# Shaping a minibinder for the UPF0235 protein D3M59_10095

This site on D3M59_10095, a UPF0235 protein from Sphingomonadaceae, poses a problem of mixed chemistry. Arginines and acidic residues lie among alanines, small hydroxyl-bearing side chains and exposed backbone. A binder must cover this surface while compensating polar groups for the water they lose.

Target sequence: MSCVLALRVSPRAARAGIGPWRAGADGREELEVRVTAPPTDGKANAEVIELLAKRLRLTKSSVRIVAGETSRHKRVALPLDEEAVRSLLG

Starting 88-residue minibinder: SILDRPVQLDLTAFDGNDVLLDAAIIVPYKDAVSIVEKTAREVKKRSGRDKIVLYADVWDLGGDPDIDAIIDVTVDKDGNMTMTVREN

Folding the sequences together gives this model.
Amino acid sequence: MSCVLALRVSPRAARAGIGPWRAGADGREELEVRVTAPPTDGKANAEVIELLAKRLRLTKSSVRIVAGETSRHKRVALPLDEEAVRSLLG
Amino acid sequence: SILDRPVQLDLTAFDGNDVLLDAAIIVPYKDAVSIVEKTAREVKKRSGRDKIVLYADVWDLGGDPDIDAIIDVTVDKDGNMTMTVREN
Repeated sequence: MSCVLALRVSPRAARAGIGPWRAGADGREELEVRVTAPPTDGKANAEVIELLAKRLRLTKSSVRIVAGETSRHKRVALPLDEEAVRSLLG
Repeated sequence: SILDRPVQLDLTAFDGNDVLLDAAIIVPYKDAVSIVEKTAREVKKRSGRDKIVLYADVWDLGGDPDIDAIIDVTVDKDGNMTMTVREN
């Protein structure tokens, strides 16, 4: 009942948003996440967590960045399986 | 000179969900591609994995967006490297 998602995060976007899925360099799909926050001081990471938690109806503490803290390419652990995540994102 | 401008490389390497590298370094812009290539080869060699991906996010410390880029690297089981540069 859990998964690790691959994300590509775009900070300083004009509007926050989630999606679409795009193929990464290794063929694994990455979920695009746009945030308005700058990439510094953990602000972009906090907005990523907030957006995912709200969209997926999870607590913020259950959304954990497990890799790529300073990178646009992140791994995020969720207490949902990937099929559930994809269903909720539409 | 733009070639000597310091950039930050945010380096993350993966095999699936396994994190093989998660680091940031500051280097001259002119050295960024060669350092990414060397790093990808070192990660592949040290990890023993069949295939790895390395993402390098390049950030100009002076804030010039024309320098910001993403470098995607894969190294396959035979050691063949594919490198693609994308703008942020």

Every structure and outcome here is a prediction, with no measured affinities behind it. Each round is compared with the reference, the best design so far, and its changes are kept only if they improve on it.

## Round 1: A24G

With A24G, predicted affinity holds about level with the starting design. Binder Ala24, on strand 2, only grazes target Thr70, and glycine makes no lasting contact. Binder Asp10 also stops resting against target Ser71. The alanine's methyl group appears to contribute little.

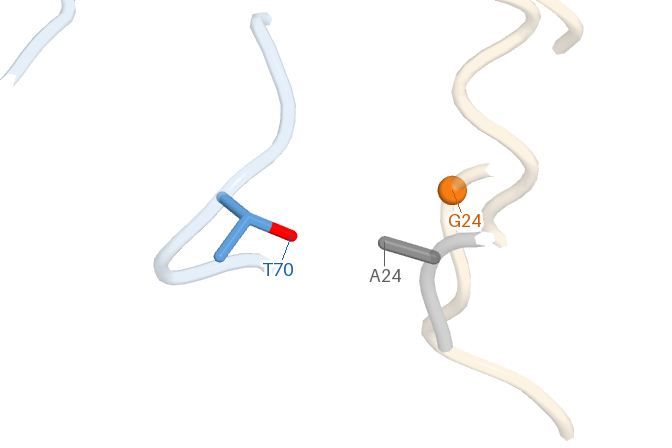
A24G is shown near target Thr70, with the old side chain gray, the new residue orange and target residues blue. Here and below, any dashes link polar atoms that lie close in one sampled model; the text counts only contacts that most of the models share.

## Round 2: F14D + V53A

Predicted affinity falls with F14D + V53A. In the reference, binder Phe14 on strand 1 lies against target Arg75, and binder Val53 on strand 3 meets target Asp26. The variant cannot be placed reliably on the target. Both changes remove nonpolar surface, so either could be responsible.

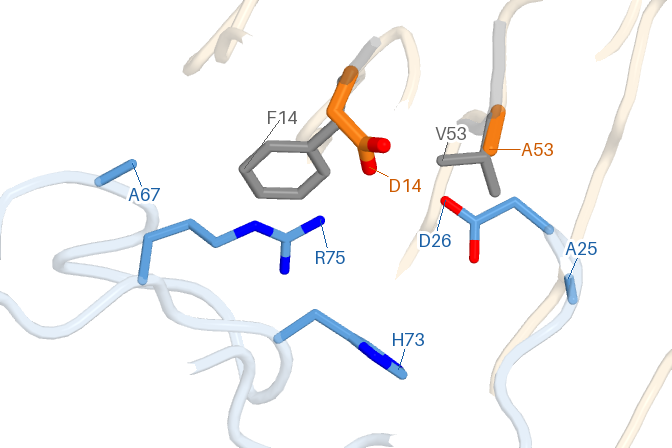
F14D + V53A is laid onto the earlier design's pose, beside target Ala25, Asp26, Ala67, His73 and Arg75.

## Round 3: I70V

I70V leaves predicted affinity about the same. On binder strand 4, valine leans on target Arg72 just as isoleucine does, suggesting that the extra carbon is dispensable.

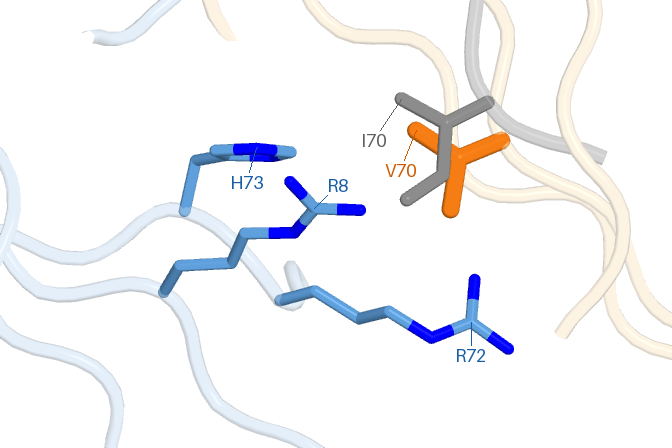
I70V is shown with target Arg8, Arg72 and His73.

## Round 4: V53E

With V53E, predicted affinity falls. Binder Val53 touches target Asp26, whereas the glutamate variant yields no trustworthy complex. A plausible cause is repulsion between neighboring carboxylates.

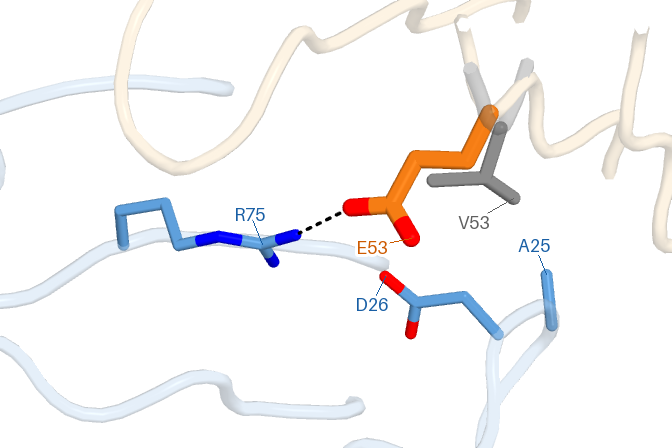
V53E is shown with target Ala25, Asp26 and Arg75.

## Round 5: V19R + K51L

V19R + K51L makes little difference to predicted affinity. On binder strand 2, Arg19 preserves valine's contact with target Ala67 and adds a salt bridge to target Glu69. Binder loop residue 51 only brushes target Asp26, whether lysine or leucine.

Other shifts may offset the bridge. Binder Asp22 gains a hydrogen bond to target Thr70 but sits near the like-charged Glu69. Binder Asp10 loses its packing with target Thr70 and Ser71, and binder Tyr55 its hydrogen bond to the backbone of target Ala25.

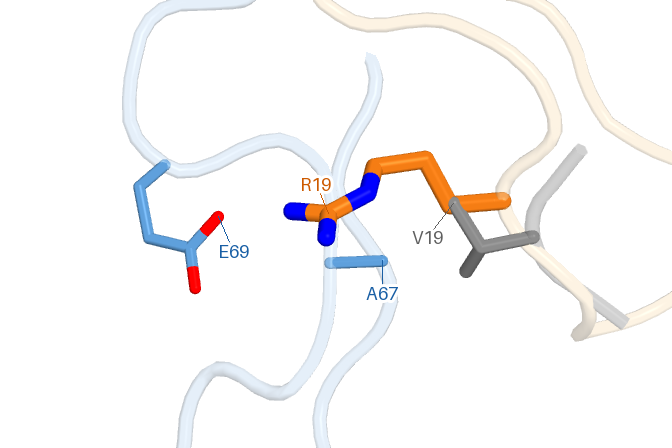
V19R is shown with target Ala67 and Glu69.

## Round 6: N17T + I70L

Predicted affinity is essentially unchanged by N17T + I70L. In a binder loop, Thr17 keeps asparagine's contact with target Val4 but loses its hydrogen bond to target Arg28, which also lets go of the binder's Gly16 backbone. Binder Leu70 still rests on target Arg72. The bonds to Arg28 seem expendable here, unless leucine masks their loss.

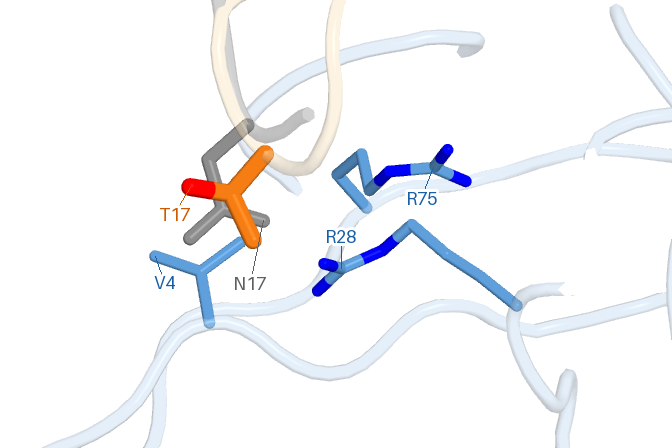
N17T is shown with target Val4, Arg28 and Arg75.

## Round 7: F14L + T74I

F14L + T74I brings a fall in predicted affinity. In the reference, binder Phe14 meets target Arg75, and binder Thr74 on strand 4 meets target Ala25; the variant's placement is too uncertain to read. Leucine lacks the flat aromatic face that suits an arginine, which may matter, although the two changes are not separated.

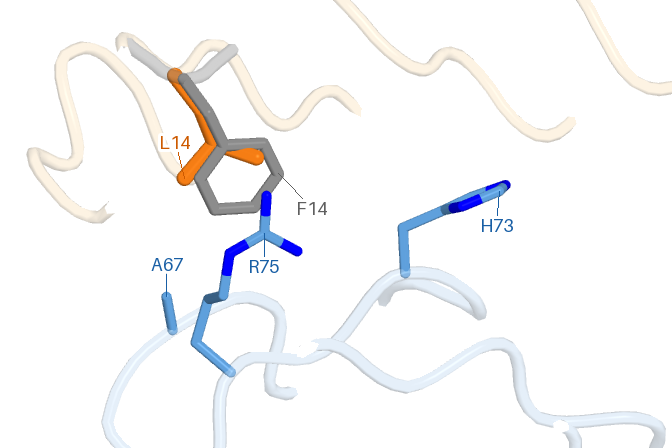
F14L is shown with target Ala67, His73 and Arg75.

## Round 8: Y55L

After Y55L, predicted affinity falls. Binder Tyr55, on strand 3, fits against target Ala25 and His73 and hydrogen-bonds to the Ala25 backbone. The leucine variant has no dependable modelled complex. Nonpolar bulk alone probably cannot replace a ring tipped with a hydroxyl.

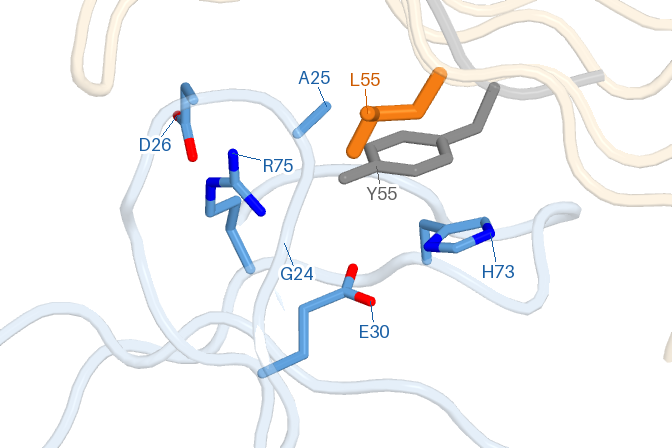
Y55L is shown with target residues including Ala25, Glu30 and His73.

## Round 9: T12V

Predicted affinity rises with T12V, and this variant becomes the reference. On binder strand 1, Thr12 hydrogen-bonds to target Ser71, while valine simply packs against it. The side chains have nearly the same shape, with a methyl replacing the hydroxyl. Burying a hydroxyl means stripping away its water, and the original bond may not repay that cost.

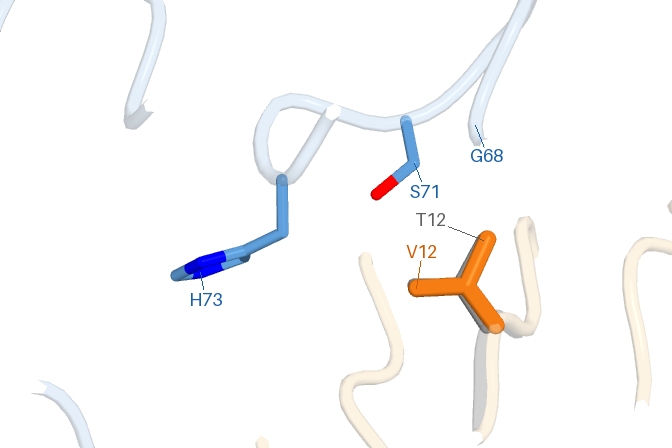
T12V is shown with target Gly68, Ser71 and His73.

## Round 10: Y55Q

With Y55Q, predicted affinity falls sharply. No reliable complex emerges to show what replaces tyrosine's contacts with target Ala25 and His73. Glutamine can hydrogen-bond, but it is flexible and has no ring. Taken with the leucine result, this suggests that binder position 55 benefits from tyrosine's combination of rigid packing surface and well-placed hydroxyl.

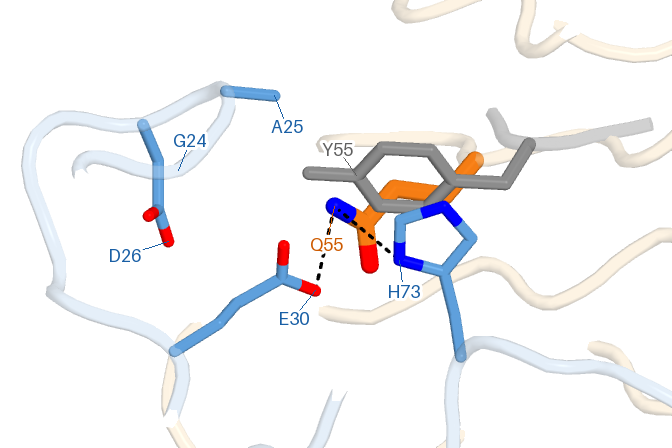
Y55Q is shown with target Gly24, Ala25, Asp26, Glu30 and His73.

## Round 11: V12D

V12D produces a steep fall in predicted affinity. Binder Val12 sits against target Ser71, but the aspartate variant cannot be positioned with confidence. A carboxylate is much costlier to dehydrate than a hydroxyl, which would explain the order of valine, then threonine, then aspartate.

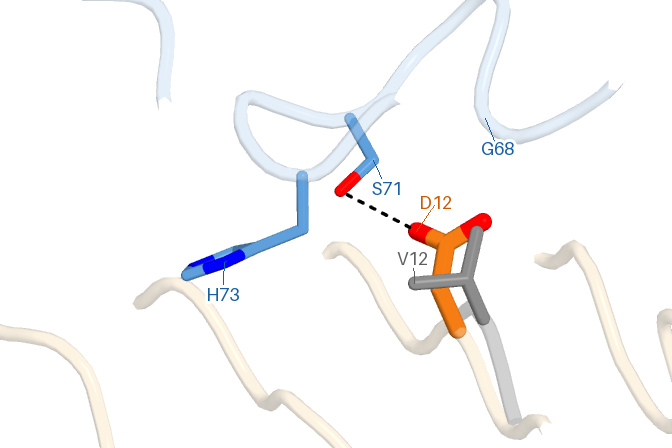
V12D is shown with target Gly68, Ser71 and His73.

## Round 12: D22K

Predicted affinity falls with D22K. On binder strand 2, aspartate's hydrogen bond to the backbone of target Gly68 gives way to a lysine salt bridge with target Glu69. Binder Lys51 and Thr74 gain packing against target Asp26, but binder Asp10 loses its hold on target Thr70, and binder Tyr55 its bond to target Ala25. A flexible charge pair apparently does not make up for these losses.

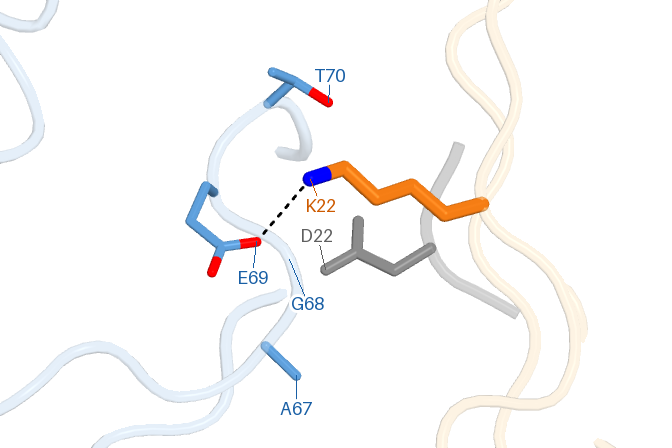
D22K is shown with target Ala67, Gly68, Glu69 and Thr70.

## Round 13: F14D

When F14D is made alone, predicted affinity falls a long way. In the current reference, binder Phe14 covers target Ala67 and Arg75; the variant's arrangement is unresolved. Aspartate might seem a natural partner for arginine, yet every replacement of this phenylalanine so far is consistent with a preference for broad aromatic packing.

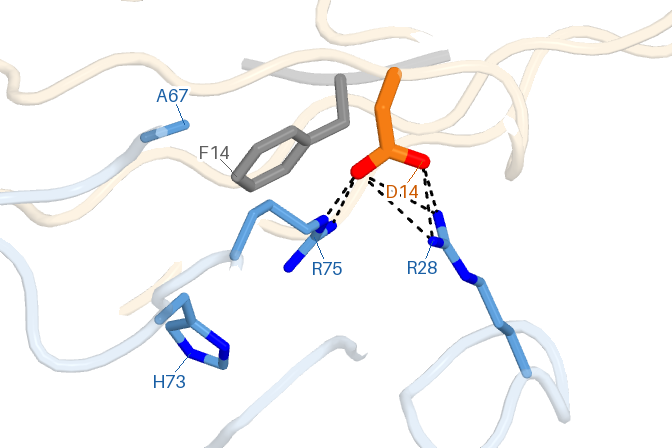
F14D is shown with target Arg28, Ala67, His73 and Arg75.

## Round 14: D10P

With D10P, predicted affinity rises sharply, and the change joins T12V in the reference. On binder strand 1, Asp10 touches and hydrogen-bonds to target Thr70. Proline gives up that bond and nestles against both Thr70 and Ser71, while binder Asn17 loses contact with target Val4. Proline's uncharged ring is probably cheaper to bury, and its restricted backbone may help hold the strand in a suitable shape.

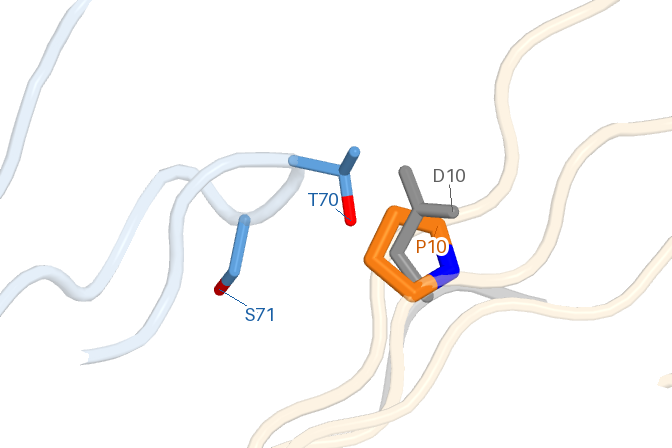
D10P is shown with target Thr70 and Ser71.

## Round 15: I70E + T74V

I70E + T74V brings a rise in predicted affinity, and both changes enter the reference. Binder Glu70 retains isoleucine's packing against target Arg72 and adds salt bridges to target Arg8 and Arg72. Binder Val74 touches target Ala25, as threonine does, but with a wholly nonpolar side chain. Charge pairing and a better match to alanine are both plausible contributors, and neither is tested alone.

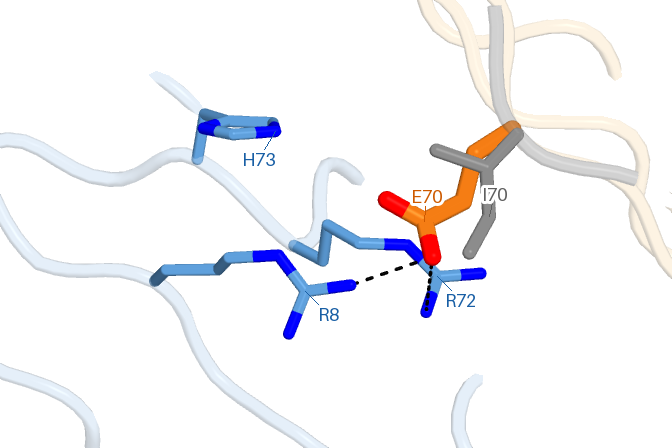
I70E is shown with target Arg8, Arg72 and His73.

## Round 16: V53N

Predicted affinity falls after V53N. Binder Asn53 keeps valine's contact with target Asp26, but binder Asp72 no longer packs against target Ala25. Since neutral asparagine loses ground as glutamate does, repulsion is unlikely to be the whole story. Valine's compact nonpolar shape and its preference for strands may both count.

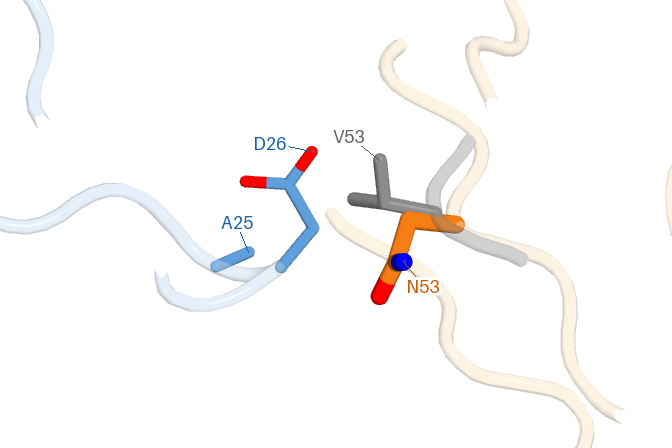
V53N is shown with target Ala25 and Asp26.

## Round 17: P10V + V12I

With P10V + V12I, predicted affinity falls. Binder residue 10 still meets target Thr70 and Ser71, and residue 12 still meets Ser71. Binder Asn17 gains contact with target Val4 and a hydrogen bond to target Arg75. However, binder Val19 and Asp22 leave target Ala67, and Asp22 loses its bond to target Gly68. Lost rigidity or added bulk could be displacing strand 2.

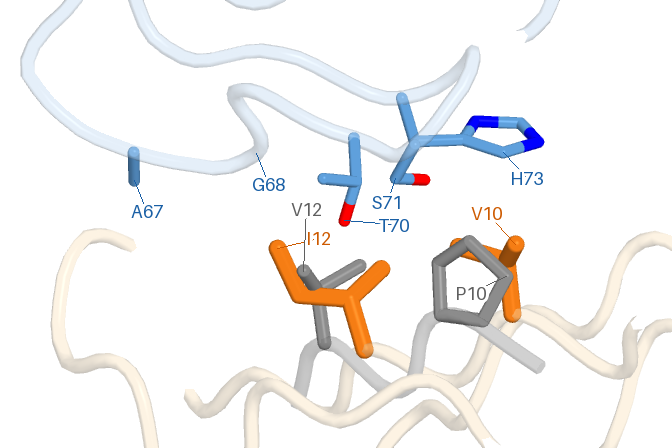
P10V + V12I is shown with target Ala67, Gly68, Thr70, Ser71 and His73.

## What this target wants

The best design comes from round 15. It carries D10P + T12V + I70E + T74V, its interface is confidently modelled, and its predicted affinity is far above the start's.

Final sequence: SILDRPVQLPLVAFDGNDVLLDAAIIVPYKDAVSIVEKTAREVKKRSGRDKIVLYADVWDLGGDPDIDAEIDVVVDKDGNMTMTVREN

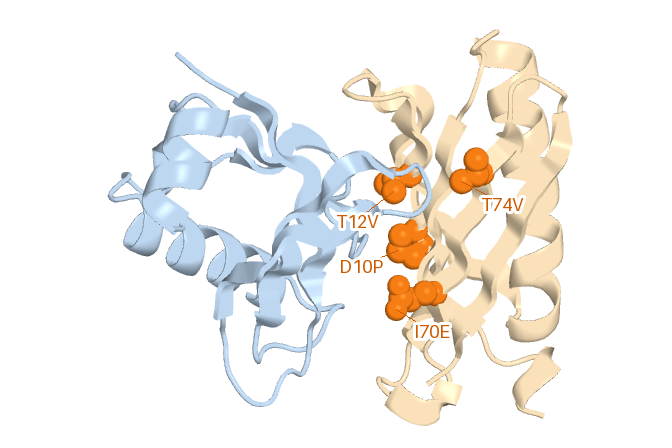
The final complex shows the target in pale blue and the binder in pale orange, with side chains that differ from the start as orange spheres.

The predictions favor compact nonpolar residues against the target's Thr70–Ser71 loop, namely binder Pro10 and Val12, even at the expense of hydrogen bonds. They also favor aromatic rings, with binder Phe14 against target Arg75 and binder Tyr55 against target Ala25 and His73. Binder Val53 suits the spot beside target Asp26, and binder Asp22 the backbone of target Gly68.

Glutamate at binder position 70, facing target Arg8 and Arg72, is favored together with valine at 74. Binder Asp57 and Trp59 also engage Arg72 in the model, though neither is varied. Binder positions 17, 19, 24 and 51 appear to tolerate the changes tried.

The predictions argue against aspartate at binder positions 10, 12 or 14, polar replacements at 53, and loss of the ring at 55. They also discourage trading Asp22's hydrogen bond to the target backbone for a lysine salt bridge.